The target is a bacterial protein containing a polymerase nucleotidyl transferase domain. The site is a helical patch with aromatic side chains, flanked by strand residues and by loops that carry several charges.

Target sequence: MIDLDTYQTQIADICKALAIKRLDLVGSAARDDFCPLDSDIDVLVEFEGSADLFHRYFELKARLEALFGKKVDVIQARAVKNPYVRKTIERDRILVYGA

The starting design is a helical minibinder of 94 residues: GAEELKKEVEKALKKYRKIFKDSPALQRLFDDFENMVMRWFNDIEDLQEELKKAEKDKKLRKKLLKIIGELERDIRKLLKEFKEYMKEQWKLMN

Co-folded model of the target and the binder:
């Protein structure tokens, strides 16, 4: 599992700059089976508002990749409406920023 | 519907990959955009399969159709924003 304490301030600054309402680690990054060498980092994001989502999405991805030194897959919470996918995400999510 | 929207996304990506073929940074952005949108299309496909299974459950069918519509609307908005972003990149490079 990624050490959230190490990155907490930088993640908060990124989320504030991009008006992020909530950011979670999901999937293997939130579990004990995370492999630092092989695993991509999956994050679940809820953006405040709906303006400039393309820019905010790719800027978030780029900044987190620079911060973690790994590929980051950004999943938007508004797209996770499939009940079966949502149930899996709710099981393996760790709050990183917001409410 | 979703199949036509998928073709629109693929056409736009094919166009801009050619226009900006000499920009490794933009090629990475195209890969990331494609991966993101294809995840949403896969979600739509999964929901369409659930819709077939829910033939006799009108409440569930209505909920699934609403979610599918919301995903399609979101993809259309992202595609529009993508095209606007590409126009700005062209201005900056020319």
């Amino acid at each position: 599992m990624i050490d959230l304490d190490t990155y907490q301030t930088q993640i908060a600054d990124i989320c504030k700059a991009l008006a992020i309402k909530r950011l979670d680690l999901v999937g293997s990054a939130a579990r004990d089976d995370f492999c630092p060498l092989d695993s991509d980092i999956d994050v679940l994001v809820e953006f405040e508002g709906s303006a400039d989502l393309f820019h905010r999405y790719f800027e978030l991805k780029a900044r987190l990749e620079a911060l973690f030194g790994k590929k980051v897959d950004v999943i938007q919470a508004r797209a996770v409406k499939n009940p079966y996918v949502r149930k899996t995400i709710e099981r393996d999510r760790i709050l990183v920023y917001g409410a | 519907g979703a199949e036509e929207l998928k073709k629109e996304v693929e056409k736009a990506l094919k166009k801009y990959r050619k226009i900006f073929k000499d920009s490794p940074a933009l090629q990475r952005l195209f890969d990331d955009f494609e991966n993101m949108v294809m995840r949403w299309f896969n979600d739509i496909e999964d929901l369409q399969e659930e819709l077939k299974k829910a033939e006799k459950d009108k409440k569930l069918r209505k909920k699934l159709l609403k979610i599918i519509g919301e995903l399609e609307r979101d993809i259309r908005k992202l595609l529009k924003e993508f095209k606007e972003y590409m126009k700005e990149q062209w201005k900056l490079m020319n």

The binder's second and third helices lie across the site, from the target's helical Phe54 and Phe58 to its loop bearing Arg78, Ala79 and Lys81. All structures here are computed, and the outcomes come from evaluating their interfaces, with nothing measured.

We begin with binder arginine 39 to lysine, in the second helix, which is predicted to be tolerated. The arginine forms a salt bridge with target Asp73 and rests against Ile75, whereas the lysine only grazes Asp73. Elsewhere, binder Asp74 switches its salt bridge from target Arg78 to Lys81, and binder Lys77 lets go of target Ser50. These shifts make little net difference, and the starting design remains the parent, the best design so far.

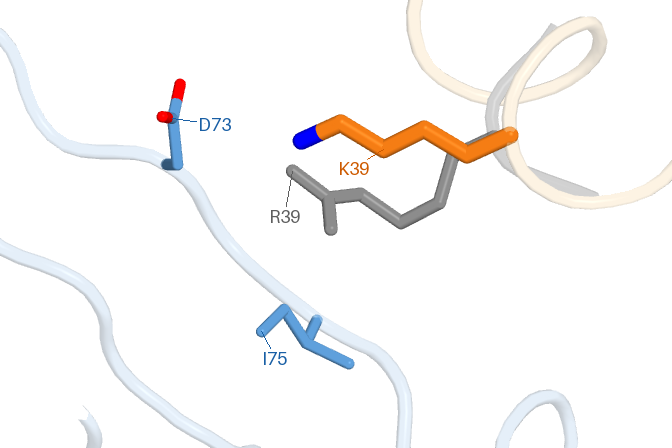
Arginine 39 to lysine beside target Asp73 and Ile75, with the old side chain in gray, the new one in orange and target residues in blue. Dashes in these pictures mark polar contacts in a single prediction; a bond that most other predictions lack is treated as absent in the text.

Changing tyrosine 85 to glutamine, in the third helix, lowers predicted affinity. The tyrosine ring lies against target Phe54, and the model cannot place the glutamine with any certainty. A flexible polar side chain is probably a poor replacement for a ring beside a phenylalanine, though there is no reliable geometry to confirm that.

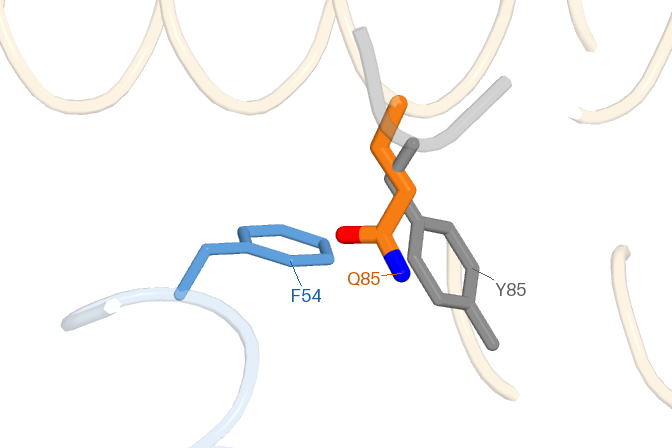
Tyrosine 85 to glutamine, shown with target Phe54.

Leucine 78 to isoleucine leaves the modelled interaction about as strong as before. This third-helix leucine touches target Leu53 and Phe54. The isoleucine keeps only Phe54, while binder Glu81 comes against target Asp52. A hydrophobic side chain of similar size on Phe54 appears sufficient, but the substitution is not kept.

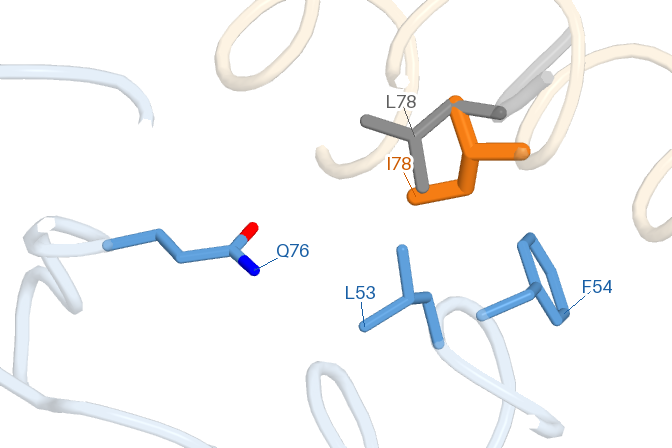
Leucine 78 to isoleucine, with target Leu53, Phe54 and Gln76.

The mutant with leucine 71 changed to valine, also in the third helix, is about as likely to bind as the parent, by the model. The contact moves from target Ala79 to Lys81. Binder Asp74 again trades target Arg78 for Lys81, and binder Lys77 leaves target Ser50 and sits near the like charge of Arg78. The leucine's particular shape seems to count for little, and the parent is unchanged.

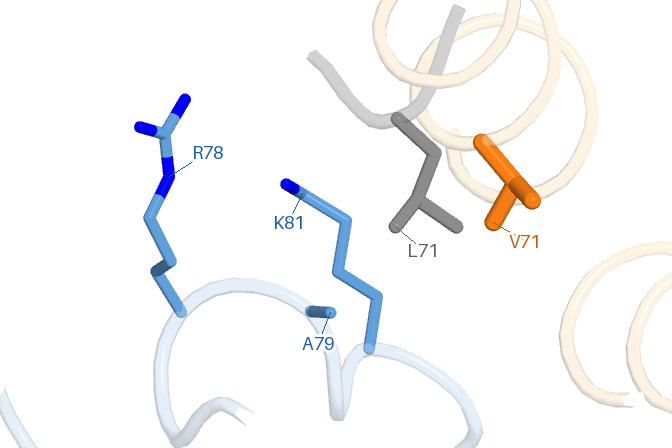
Leucine 71 to valine near target Arg78, Ala79 and Lys81.

Lysine 77 to glycine has no appreciable effect on predicted binding. The lysine reaches from the third helix to hydrogen bond with target Ser50, including its backbone, and glycine has no lasting contact. Binder Arg39 also comes off target Ile75, and binder Glu81 loses its hydrogen bond to the backbone of target Leu53. The Ser50 bonds may be worth little because water can satisfy the same groups. The parent keeps its lysine.

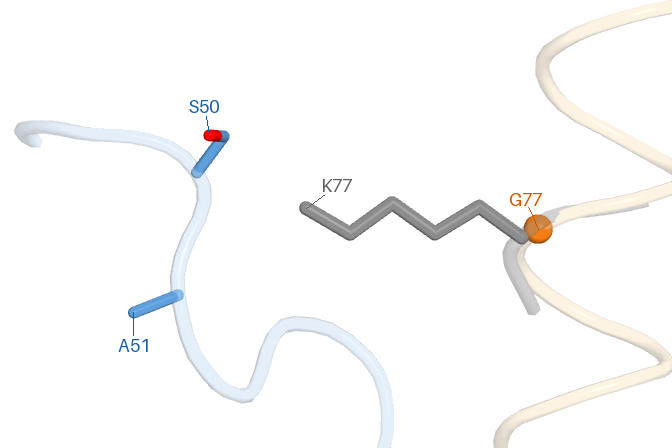
Lysine 77 to glycine, with target Ser50 and Ala51.

Tryptophan 40 to phenylalanine, in the second helix, is predicted to improve binding greatly. The tryptophan lies against target Gln76 and Ala79, and the smaller ring against Arg78 and Ala79. A turn away, binder Asp43 gains contact with target Val80 and Lys81 and hydrogen bonds to the Lys81 backbone. Binder Leu29 loses target Phe54, and binder Lys77 loses the backbone of target Ser50. Plausibly, removing the bulky indole lets the helix settle closer to the target loop, outweighing those losses. This mutant becomes the parent.

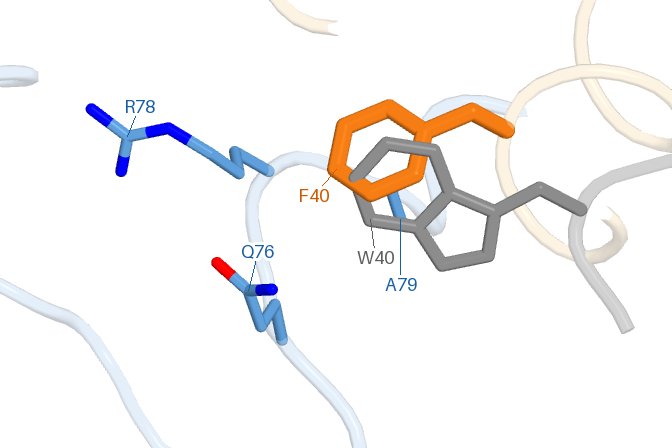
Tryptophan 40 to phenylalanine among target Gln76, Arg78 and Ala79.

On that background, phenylalanine 82 to arginine is predicted to be severely damaging. The phenylalanine projects from the third helix onto target Phe54, while the arginine's position is uncertain in the model. The likely cost is that of bringing a charge into a hydrophobic cluster.

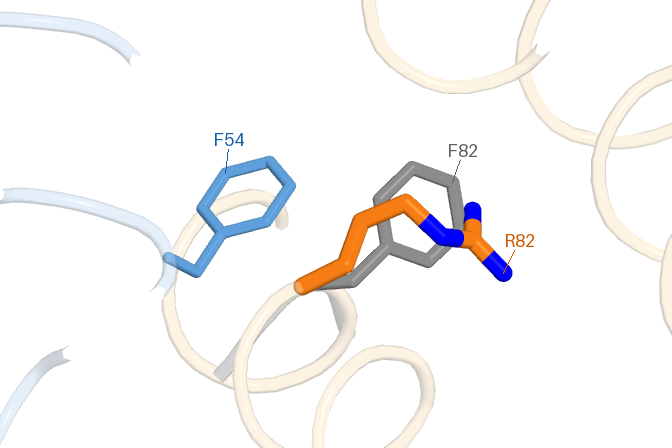
Phenylalanine 82 to arginine, shown with target Phe54.

With leucine 78 to tyrosine, the modelled interaction gets weaker. The tyrosine retains target Leu53 and Phe54 and also reaches Gln76, with which it forms a hydrogen bond, while binder Leu29 loses target Phe58. Since isoleucine is tolerated here, the ring may simply be too large, disturbing nearby packing by more than the new bond repays.

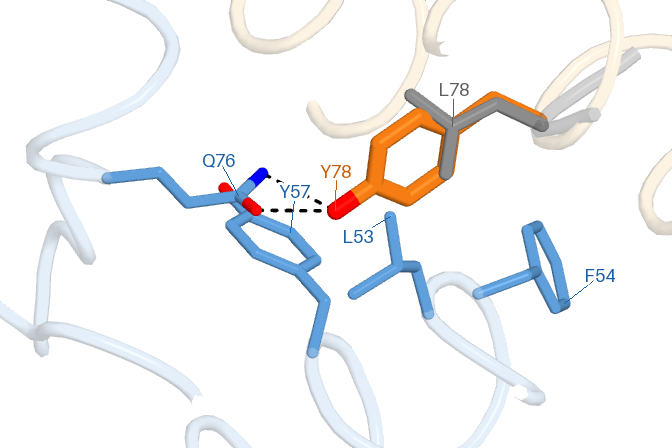
Leucine 78 to tyrosine, with target Leu53, Phe54, Tyr57 and Gln76.

Predicted affinity is much lower for tyrosine 85 to isoleucine. The isoleucine still touches target Phe54, and binder Asp43 exchanges target Ala79 for Asn82, so the contacts hardly explain so large a drop. Taken with the glutamine mutant, it suggests that this position needs the reach and flat face of an aromatic ring.

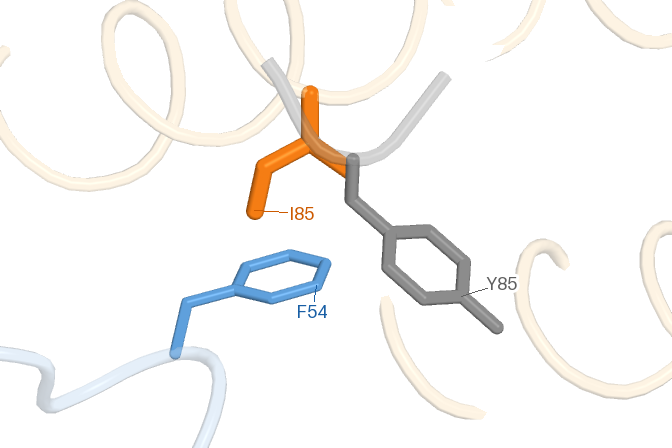
Tyrosine 85 to isoleucine beside target Phe54.

Isoleucine 67 to aspartate, in the third helix, is predicted to be advantageous. Both side chains lie against target Lys81, and no salt bridge appears. A negative charge near that lysine could nonetheless be favorable, since electrostatic attraction does not require direct pairing. Asp67 joins Phe40 in the parent.

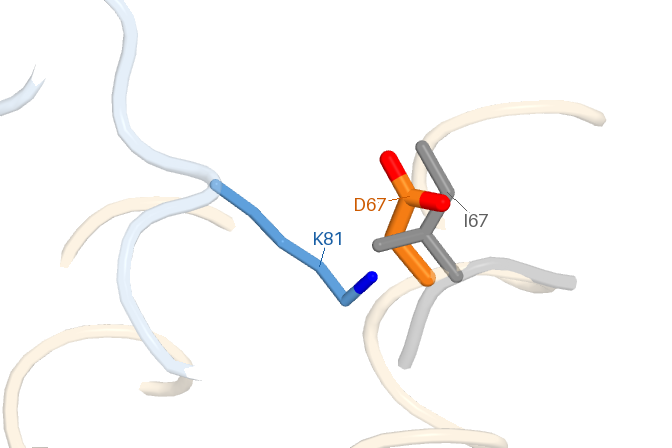
Isoleucine 67 to aspartate beside target Lys81.

Aspartate 74 to glycine makes the design far less likely to bind, by the model. The salt bridge from the third helix to target Arg78 disappears, and glycine offers no stable contact in its place. Binder Phe40 also loses Arg78, and binder Asp43 loses its packing against target Lys81 and its hydrogen bond to the Asn82 backbone. New contacts from binder Leu71 to target Ala79 and from binder Lys77 to target Ser50 do not compensate. The aspartate probably helps anchor this basic loop, and glycine may loosen the helix as well.

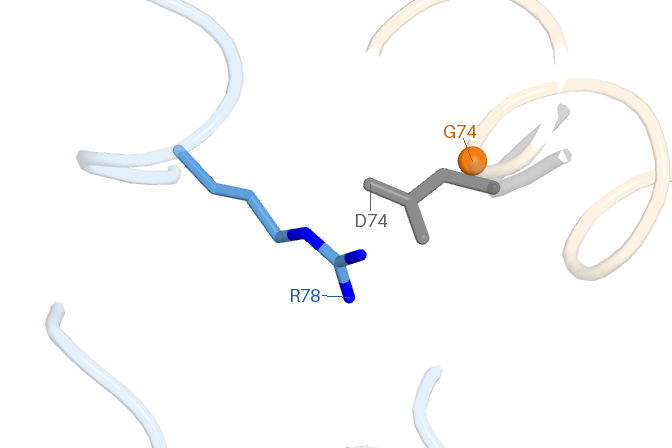
Aspartate 74 to glycine, shown with target Arg78.

In the second helix, phenylalanine 33 to valine is predicted to impair binding sharply. Either residue touches target Phe54 and Phe58, but valine presumably covers much less of them. Binder Asp32 also loses its salt bridge to target Lys61. Binder Met36 gains target Phe58 and binder Glu81 bonds to the backbone of target Leu53, without making up the difference.

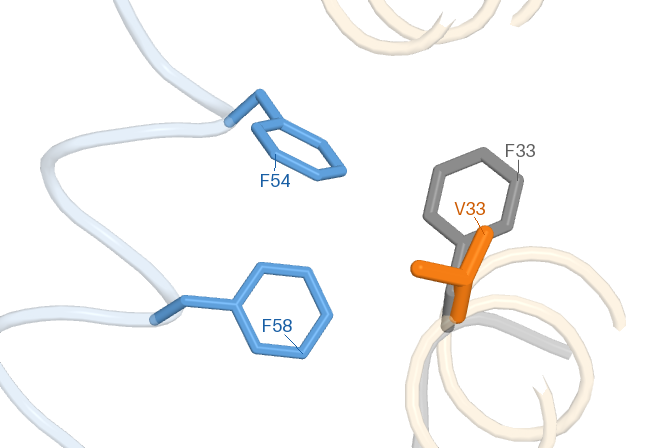
Phenylalanine 33 to valine, with target Phe54 and Phe58.

Leucine 71 to aspartate raises predicted affinity. In this parent the leucine merely rests against target Lys81, whereas the aspartate forms a salt bridge with it, although binder Asp46 loses a hydrogen bond to target Asn82. Valine makes no difference at this position in the starting design, so charge is a likelier explanation than smaller size. The substitution is carried forward with Phe40 and Asp67.

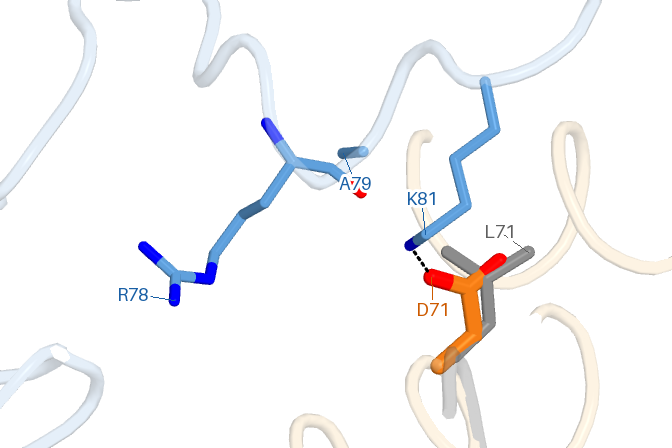
Leucine 71 to aspartate near target Arg78, Ala79 and Lys81.

Phenylalanine 82 to leucine is tolerated in the prediction, and the parent stays as it is. Leucine preserves the contact with target Phe54. Set beside the arginine mutant, this suggests that position 82 needs a hydrophobic side chain but can do without a ring.

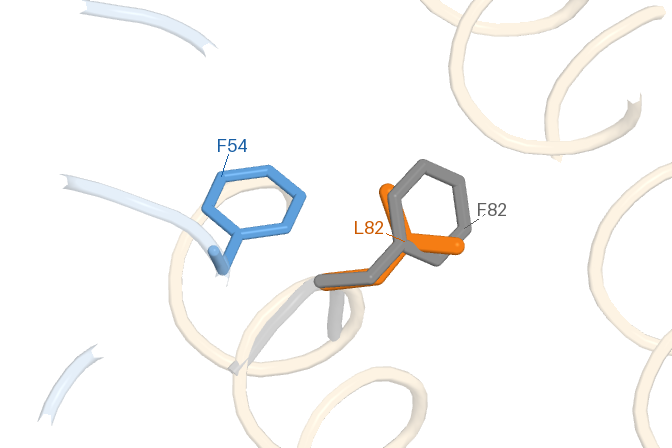
Phenylalanine 82 to leucine beside target Phe54.

Predicted affinity holds steady with glutamate 81 to glutamine, in the third helix. Both residues touch target Asp52 and Phe54 and hydrogen bond to the Phe54 backbone. The amide removes a close approach of like charges with Asp52, but that repulsion seems to cost little, and the glutamate is retained.

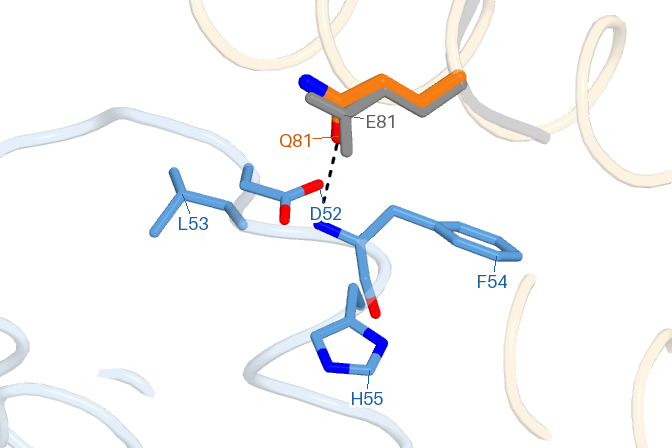
Glutamate 81 to glutamine, with target Asp52, Leu53, Phe54 and His55.

Glutamate 70 to proline weakens the modelled interaction greatly. The glutamate only brushes target Lys81, and the proline makes no persistent contact, so little is lost directly. The damage more probably comes through the backbone: proline lacks an amide hydrogen and could distort the third helix amid binder Asp67, Asp71 and Asp74.

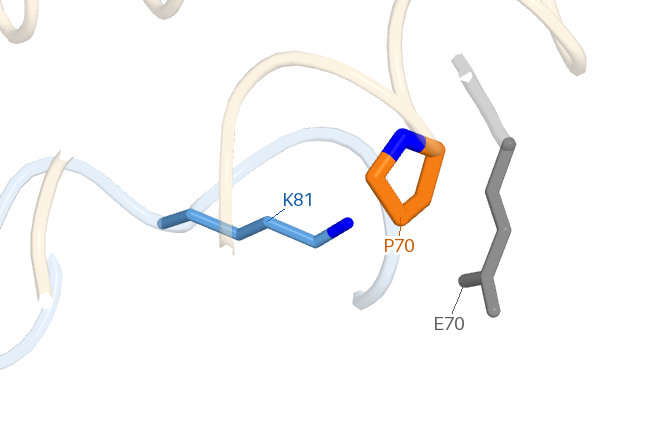
Glutamate 70 to proline, shown with target Lys81.

Arginine 39 to isoleucine is predicted to be neutral and is not adopted. The salt bridge with target Asp73 and the contact with Ile75 give way to a contact with Ala79. As with lysine here, the salt bridge appears dispensable.

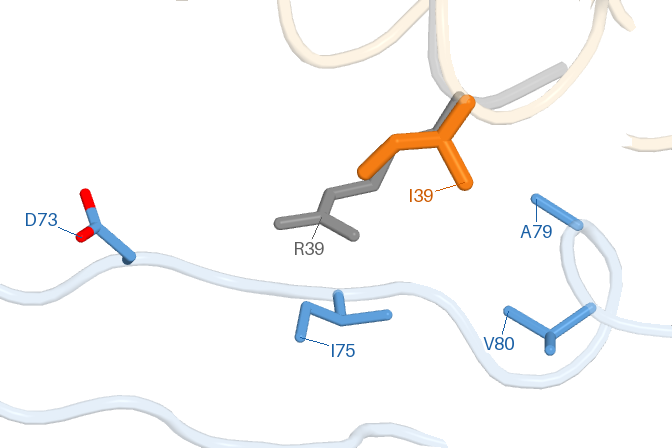
Arginine 39 to isoleucine, with target Asp73, Ile75, Ala79 and Val80.

The best design of the series combines tryptophan 40 to phenylalanine, isoleucine 67 to aspartate and leucine 71 to aspartate. Its interface is modelled with confidence, and its predicted binding is far better than that of the starting design.

Its sequence is: GAEELKKEVEKALKKYRKIFKDSPALQRLFDDFENMVMRFFNDIEDLQEELKKAEKDKKLRKKLLKDIGEDERDIRKLLKEFKEYMKEQWKLMN

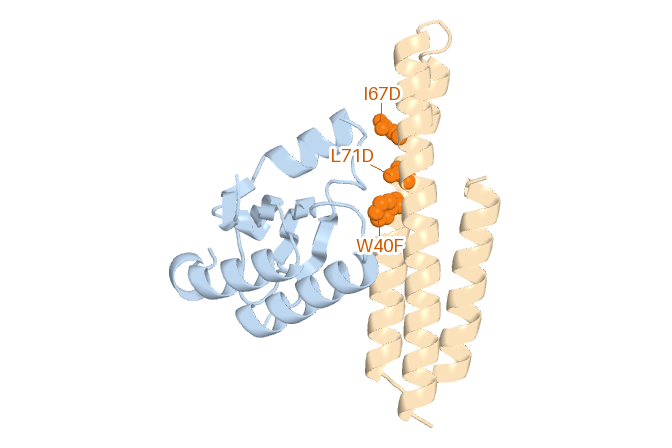
The whole final complex, with the target in pale blue, the binder in pale orange and the side chains that differ from the start as orange spheres.

The predictions favor a binder that covers the target's Phe54 and Phe58 with hydrophobic side chains and meets its Arg78 and Lys81 with acidic ones. On the hydrophobic side, they prefer aromatic rings at binder positions 33 and 85, phenylalanine or leucine at 82, and leucine or isoleucine at 78. Facing the basic loop, they prefer phenylalanine to tryptophan at binder position 40, with Asp43 reaching the target backbone, and aspartates at 67, 71 and 74. Binder positions 39, 77 and 81 accept the substitutions tried, despite their polar contacts. By the model, the things to avoid are a charged or polar replacement at 82 or 85, a small branched side chain at 33 or 85, a bulky ring at 78, glycine in place of the acid at 74, and proline within the third helix.